Side-chain substitutions in a minibinder against a VOC domain protein

A tryptophan on a β-strand, accompanied by a tyrosine, a histidine and a second tryptophan, marked the site studied on this VOC domain-containing protein from Chloroflexota. The binder was a helical design of 83 residues. All structures and binding effects here were computed, not measured, and may be mistaken.

Target sequence: MYVKAISWMGVKTEKFDELTRFFREVLNLPVMSEERDFVVFQLPNKDQVEVFGPSGPNQDFVPDSPVCGFLVDDIEQARDELIQAGIELVGPLQRVPDGYAWQHFRGPNGTLYEVTYDPERS

Starting binder sequence: MTEEEILEEFVSESFEILSKFAKEGNVKKLFDVFVEAQKTVEKFPVSDEYKKYQKKRLKLYLRAVFRFNYFDEEDIEEYFKEN

Folding the sequences together gives this model.
Amino acid sequence: MYVKAISWMGVKTEKFDELTRFFREVLNLPVMSEERDFVVFQLPNKDQVEVFGPSGPNQDFVPDSPVCGFLVDDIEQARDELIQAGIELVGPLQRVPDGYAWQHFRGPNGTLYEVTYDPERS
Amino acid sequence: MTEEEILEEFVSESFEILSKFAKEGNVKKLFDVFVEAQKTVEKFPVSDEYKKYQKKRLKLYLRAVFRFNYFDEEDIEEYFKEN
Repeated sequence: MYVKAISWMGVKTEKFDELTRFFREVLNLPVMSEERDFVVFQLPNKDQVEVFGPSGPNQDFVPDSPVCGFLVDDIEQARDELIQAGIELVGPLQRVPDGYAWQHFRGPNGTLYEVTYDPERS
Repeated sequence: MTEEEILEEFVSESFEILSKFAKEGNVKKLFDVFVEAQKTVEKFPVSDEYKKYQKKRLKLYLRAVFRFNYFDEEDIEEYFKEN
């Protein structure tokens, strides 16, 4: 696979207001979308930082630590290369109607990551 | 209410419906609601810039409700065969 960027980072926290204030006011990240317990920041280069609060989109199994997405152009090839390397996939390949797709996996240390396909960045 | 305020309220209501169907594990209804919401936003009498903004918010929210729920791959594949 060819990794183009770390294009997405997601974090779930019980300190939603505190973390979003830090990203907005200290790191000066531009807000792309804001809802109760869900904020998307979009950097000038189109990379995204997402914050999930406890009552946001229902994601009971999101870990405490950030999850990073590695941007690829061929998500199926990337998934096959992870399998061939003996990496544990988490769930099946997921995609939505606009063509955005991802495959979660555990690194060899057990940390959750993803490979991501974004049709607007291919 | 202005047209922008009406559209904002429609999008917020759509988020609640998307969350509901994601929680139920109903991939077809989840994607159908998203697709119909995109079409509805496009028809509103507001600027193209505001439509693009609200359509992007719907995309971001759909990704969020979907991302860590690990829906059945067969349900996803069936949707894309039919659509």

The binder met the target mainly through its third helix and the following loop. Every substitution was made in the binder, and each variant was compared with the parent sequence, meaning the best design up to that point.

The first variant had isoleucine in place of Arg57 and tyrosine in place of Phe66, both in helix 3. Arg57 had formed a salt bridge with target Glu35 and a hydrogen bond with Ser33, while Phe66 had rested on target Gln94, Val96 and Trp102. Predicted affinity fell sharply. No reliable bound arrangement emerged, so neither substitution could be singled out.

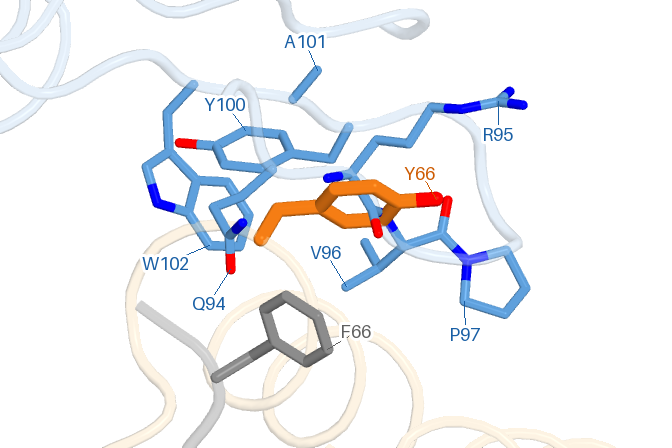
Tyrosine (orange) in place of Phe66 (gray), overlaid on the parent's pose, with target residues including Gln94, Val96 and Trp102 in blue. Only one of the repeated predictions is pictured each time, with dashes for its possible hydrogen bonds; the discussion ignores those that don't recur across predictions.

Next came methionine in place of Leu62, which had touched target Val96, and histidine in place of Arg63, which had paired with target Asp98 and leaned on Tyr100. The combination was predicted to be neutral. Methionine only grazed the valine, but histidine hydrogen-bonded to the aspartate and stayed against the tyrosine, perhaps covering much of arginine's role.

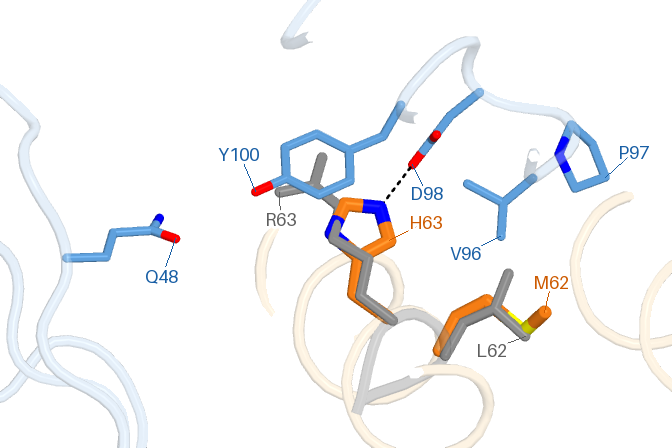
Histidine in place of Arg63 and methionine in place of Leu62, near target Val96, Asp98 and Tyr100.

Serine in place of Lys23 altered a helix 1 position with no lasting target contact. Predicted affinity held steady. Serine found no partner either, consistent with a position outside the interface.

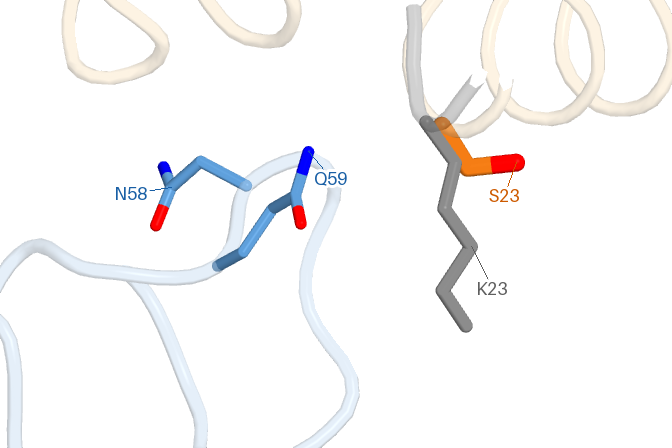
Serine in place of Lys23, with target Asn58 and Gln59.

Another variant combined glutamate in place of Ser19, which had stood clear of the target in helix 1, with tyrosine in place of Leu60, which had touched target Val40 from helix 3. It was expected to be a stronger binder and became the parent sequence. Glu19 reached target Pro57, while Tyr60 spread across target Met32, Ser33, Phe38 and Val40 and hydrogen-bonded to Gln48. A ring with a polar tip plausibly suited this mixed surface, although either substitution could have supplied the gain.

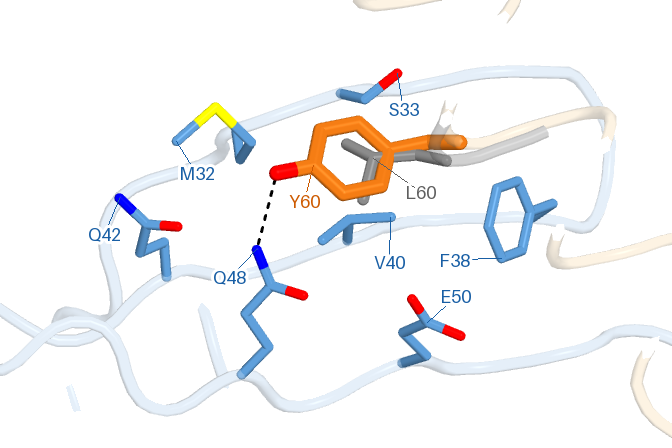
Tyrosine in place of Leu60, among target Met32, Phe38, Val40 and Gln48.

Arginine in place of Lys56 was then paired with tryptophan in place of Tyr79. Lys56 had lain against target Met32 and bonded to its backbone, whereas Tyr79, in helix 4, had lacked a steady partner. Predicted affinity rose, and both substitutions were carried forward. Arginine repeated lysine's contacts, and tryptophan reached target Pro97. Aromatic faces pack well against proline rings, which made this new contact a plausible contributor.

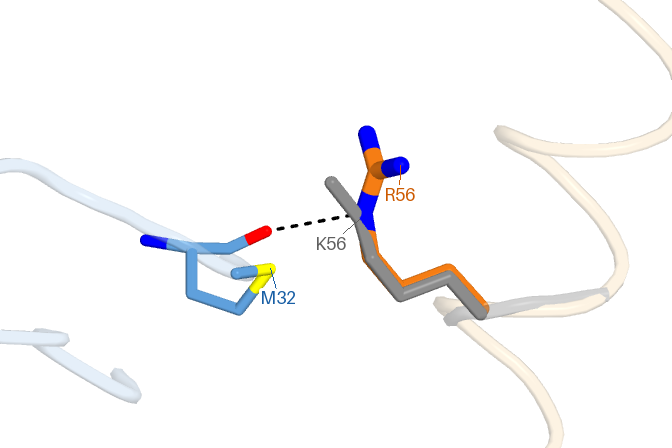
Arginine in place of Lys56, beside target Met32.

The next variant carried isoleucine in place of Arg67 and tyrosine in place of Glu73. From the binder's loop, Arg67 had nestled among target Trp8, Tyr100 and Trp102, making hydrogen bonds and a salt bridge to Glu114. Glu73, in helix 4, had paired with target Arg79 and touched Pro92. The substitutions were predicted to impair binding severely. The binder shifted and both salt bridges vanished, leaving isoleucine on target Trp8 and His104 and tyrosine on Gly91. Isoleucine probably could not replace arginine's combination of reach and charge, though the second substitution may have shared the blame.

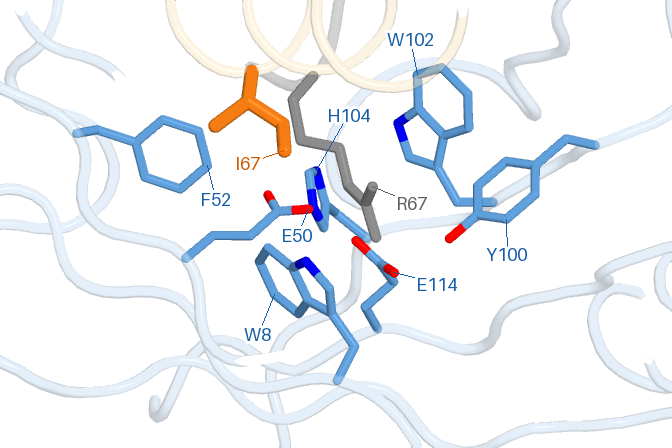
Isoleucine in place of Arg67, among target Trp8, Tyr100, Trp102 and Glu114.

Leucine in place of Arg57, the partner of target Glu35, came with threonine in place of Phe80, which had covered target Arg95, Val96 and Pro97 from helix 4. This was expected to be a much weaker binder. Leucine touched target Ser33, and threonine made no stable contact. The lost charge pair, the lost aromatic packing or both could have been responsible.

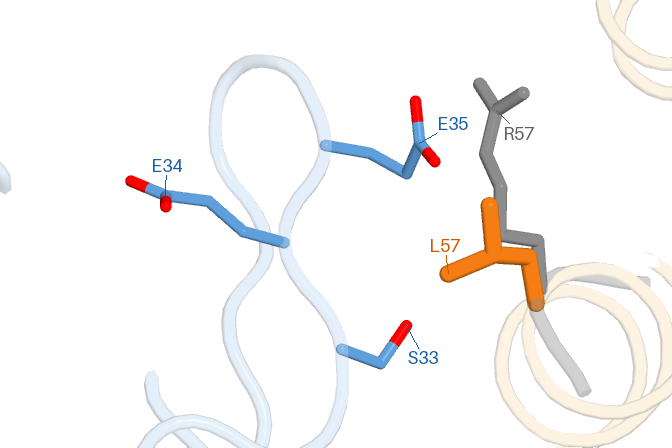
Leucine in place of Arg57, near target Ser33, Glu34 and Glu35.

Tyrosine in place of Phe15 added a hydroxyl to a helix 1 ring that had rested on target Glu35. It was predicted to be neutral. The ring stayed in contact and gained a hydrogen bond to the glutamate, which may merely have replaced bonds to water.

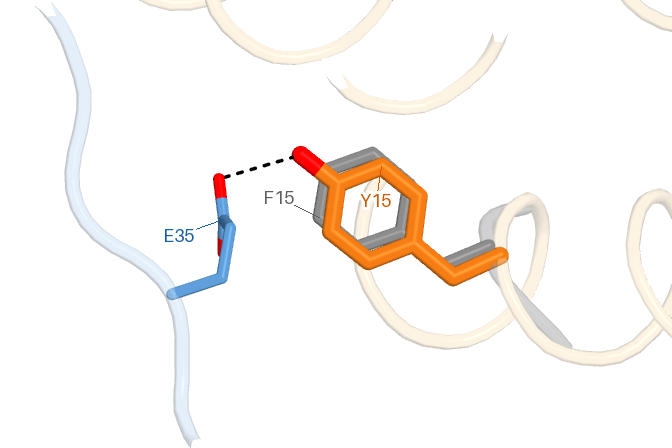
Tyrosine in place of Phe15, beside target Glu35.

Glutamate in place of Arg56 was tried with lysine in place of Tyr70. Arg56 had bonded to the backbone of target Met32, and Tyr70, in the loop, had lain on target Val90 and Gly91 while hydrogen-bonding to His104. Predicted affinity fell. Glu56 scarcely reached the methionine, while Lys70 touched target Phe61 and Gly91 and made a backbone hydrogen bond with Asp60. Glutamate cannot donate arginine's hydrogen bond, one possible cause of the decline.

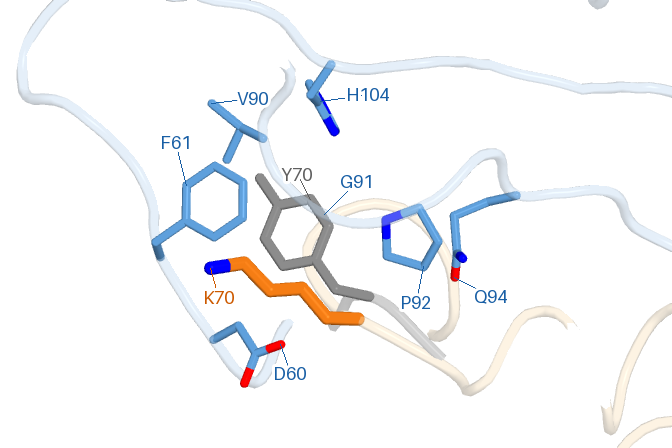
Lysine in place of Tyr70, near target Asp60, Phe61, Gly91 and His104.

Valine in place of Trp79, which had packed against target Pro97, was tested alone. It was predicted to diminish binding greatly. Valine fell short of the target, and binder Phe31 and Ile76 lost their respective contacts with target Val96 and Arg95. The large ring therefore seemed to support a wider patch of packing, and valine's poor fit to helices may have added to the cost.

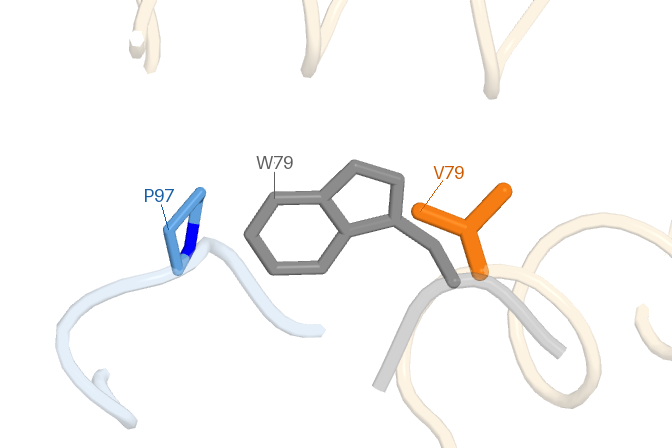
Valine in place of Trp79, with target Pro97.

Alanine in place of Val65 and arginine in place of Trp79 changed residues that had rested on target Pro57 and Pro97, respectively. The pair was predicted to be strongly deleterious. Alanine only brushed its proline, and arginine found no steady partner. Losing tryptophan might have sufficed, as with valine, so the cost of alanine remained unknown.

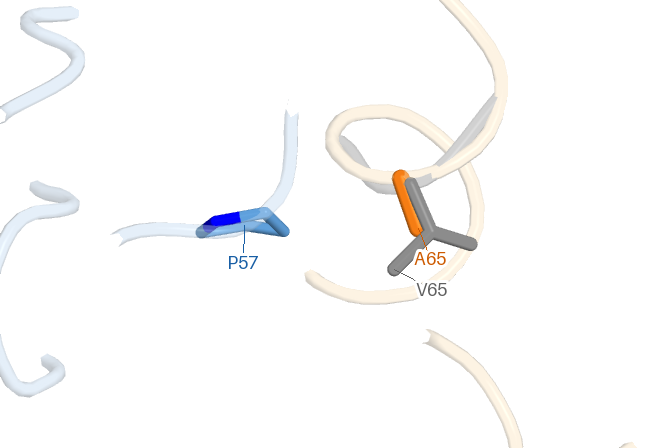
Alanine in place of Val65, beside target Pro57.

Methionine in place of Phe66 changed the end of helix 3, where the ring had met target Gln94, Val96 and Trp102. This was predicted to boost binding, and the variant became the parent sequence. Methionine kept the valine and tryptophan contacts, while binder Val35 gained target Pro97 and binder Phe68 gained target Trp8. A flexible hydrophobic chain may have let the surrounding residues settle more closely than a rigid ring had.

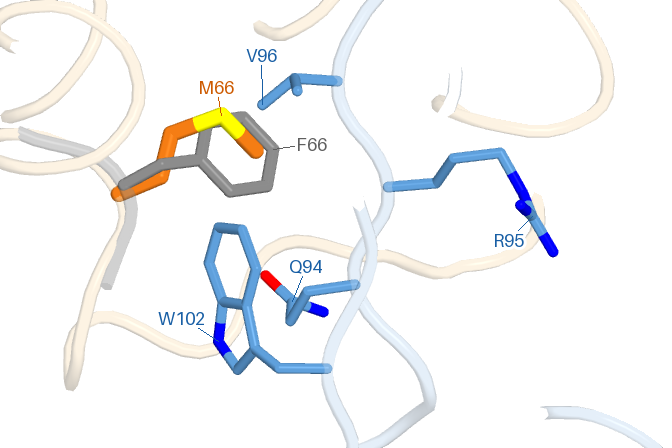
Methionine in place of Phe66, near target Gln94, Val96 and Trp102.

Tyrosine in place of Lys59 changed a helix 3 residue that had formed a salt bridge with target Glu120. Predicted affinity was essentially unchanged. Tyrosine hydrogen-bonded to target Asp98, and binder Arg63 switched from that aspartate to target Glu50 and Gln48. The exchanged polar contacts apparently balanced out.

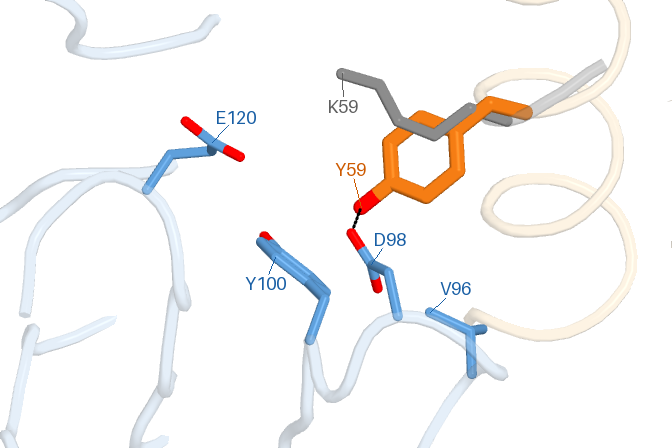
Tyrosine in place of Lys59, with target Asp98, Tyr100 and Glu120.

Isoleucine in place of Arg63 revisited the partner of target Asp98 and Tyr100. It was predicted to impair binding. Isoleucine packed against target Val96, Tyr100 and Trp102 and left the aspartate to binder Lys59, while binder Arg56 and Tyr60 each lost contacts. Given the earlier tolerance of histidine, this position seemed to favor a side chain capable of hydrogen bonding.

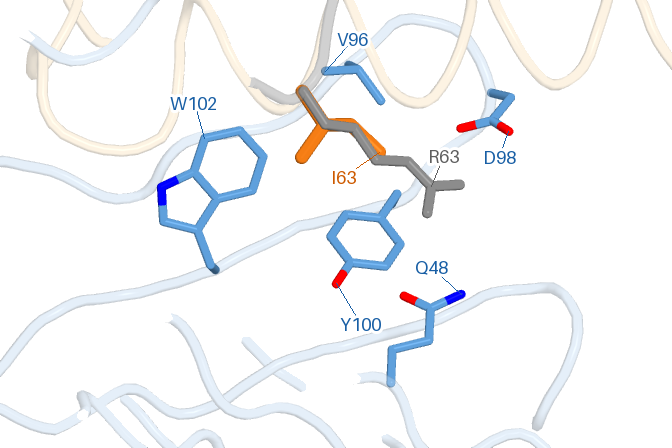
Isoleucine in place of Arg63, among target Val96, Asp98, Tyr100 and Trp102.

In the loop, leucine in place of Phe68 accompanied arginine in place of Phe71. Phe68 had contacted target Trp8, Phe52, Phe61, Val67 and His104, and Phe71 had made a backbone hydrogen bond with target Gln94. The variant was expected to be a weaker binder. The backbone bond survived, but leucine retained only the two target phenylalanines. An underfilled aromatic pocket was a likely explanation, though an effect of the arginine could not be excluded.

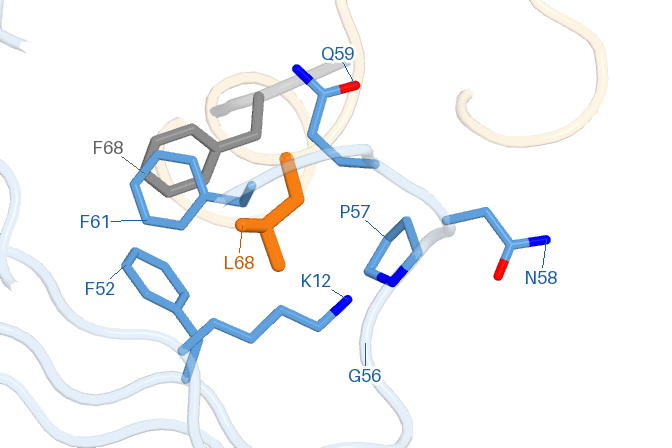
Leucine in place of Phe68, near target Phe52, Pro57 and Phe61.

Leucine in place of Phe15, a neighbor of target Glu35, was combined with asparagine in place of Tyr60, which had covered the target patch around Met32, Phe38, Val40 and Gln48. Together they were predicted to be neutral. Leucine kept the glutamate contact, asparagine touched target Val40 and hydrogen-bonded to Ser33, and binder Arg56 paired with target Glu120. New polar contacts may have offset the lost packing, so a ring at position 60 did not appear essential.

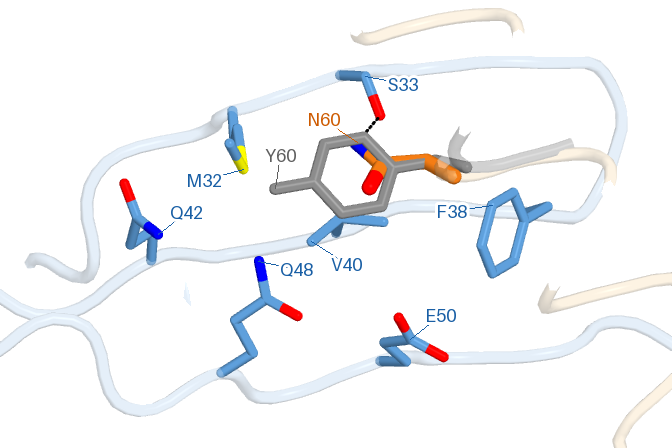
Asparagine in place of Tyr60, with target Ser33, Phe38, Val40 and Gln48.

Another variant put alanine in place of Phe34, which had touched target Pro97 from helix 2, and lysine in place of Ala64, which had touched target Phe38 and Pro57. Predicted affinity stayed about level. Ala34 lost contact, while Lys64 lay along target Phe38 and Phe52 and formed a salt bridge with Asp37. That bridge may have compensated for reduced packing by binder residues 34, 65 and 68.

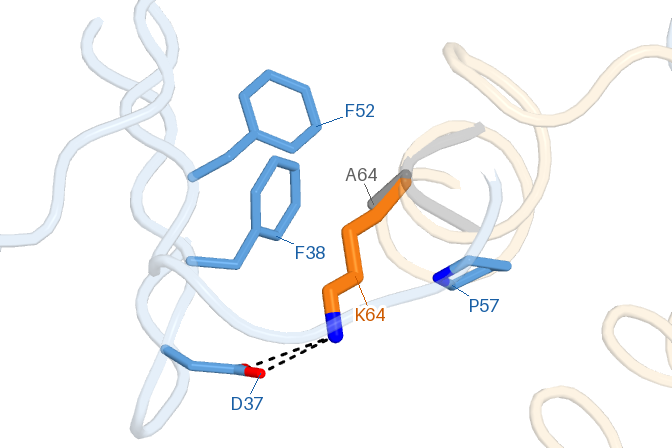
Lysine in place of Ala64, near target Asp37, Phe38, Phe52 and Pro57.

Serine in place of Tyr70 changed the loop residue that had engaged target Val90, Gly91 and His104. The substitution was predicted to be neutral. Those contacts disappeared, but Ser70 made a backbone hydrogen bond with target Asp60, and the backbone of binder Phe68 bonded to target Asp60 and Phe61. The loop apparently had another way to sit. This tolerance suggested that the earlier decline with Glu56 and Lys70 involved more than losing the tyrosine.

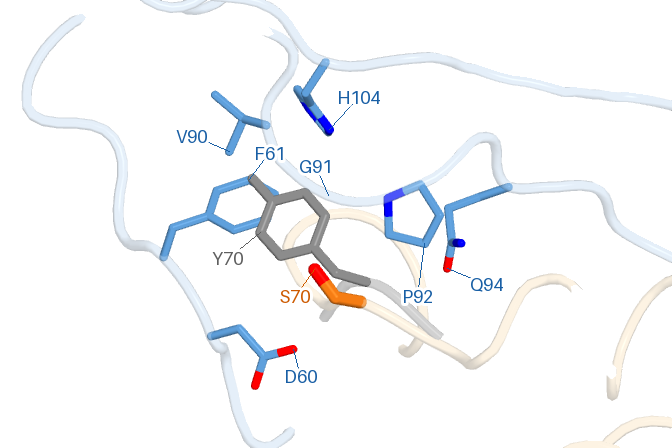
Serine in place of Tyr70, with target Asp60, Phe61, Val90 and His104.

The best design overall carried glutamate in place of Ser19, arginine in place of Lys56, tyrosine in place of Leu60, methionine in place of Phe66 and tryptophan in place of Tyr79. Its interface was modelled with confidence, and it was expected to be a much stronger binder than the starting design.

Final binder sequence: MTEEEILEEFVSESFEILEKFAKEGNVKKLFDVFVEAQKTVEKFPVSDEYKKYQKRRLKYYLRAVMRFNYFDEEDIEEWFKEN

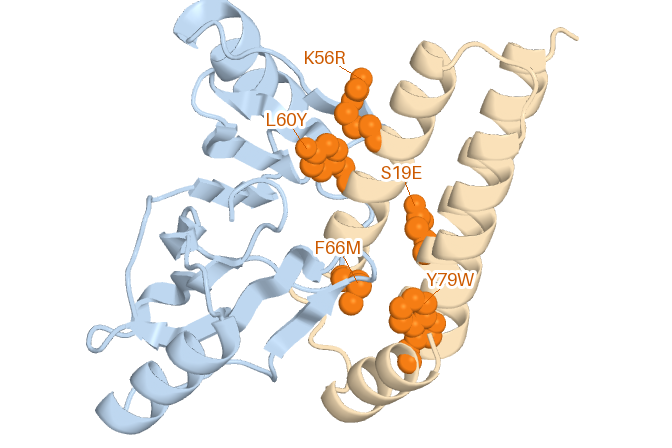
The final complex, with the target in pale blue, the binder in pale orange and the side chains that differ from the start as orange spheres.

Overall, the predictions favored a binder that enclosed target Val96 and Pro97 with hydrophobic side chains. The clearest evidence was for a large aromatic residue, tryptophan, at binder position 79, for flexible methionine over phenylalanine at 66, and for a polar residue such as arginine at 63, beside target Asp98. Paired substitutions gave less direct support for binder Arg67 among the target aromatics near Glu114, binder Phe68 in the neighboring pocket, binder Arg57 opposite target Glu35, binder Phe80 over target Pro97, and a hydrogen-bond donor at binder position 56.

Binder positions 15, 23, 34, 59, 60, 62, 64 and 70 each accepted at least one alternative with little predicted change, often as other contacts formed. The predictions argued against valine at 79, and against variants that traded the arginines at 57, 63 or 67 for aliphatic residues or shrank the aromatic side chains at 68 or 80.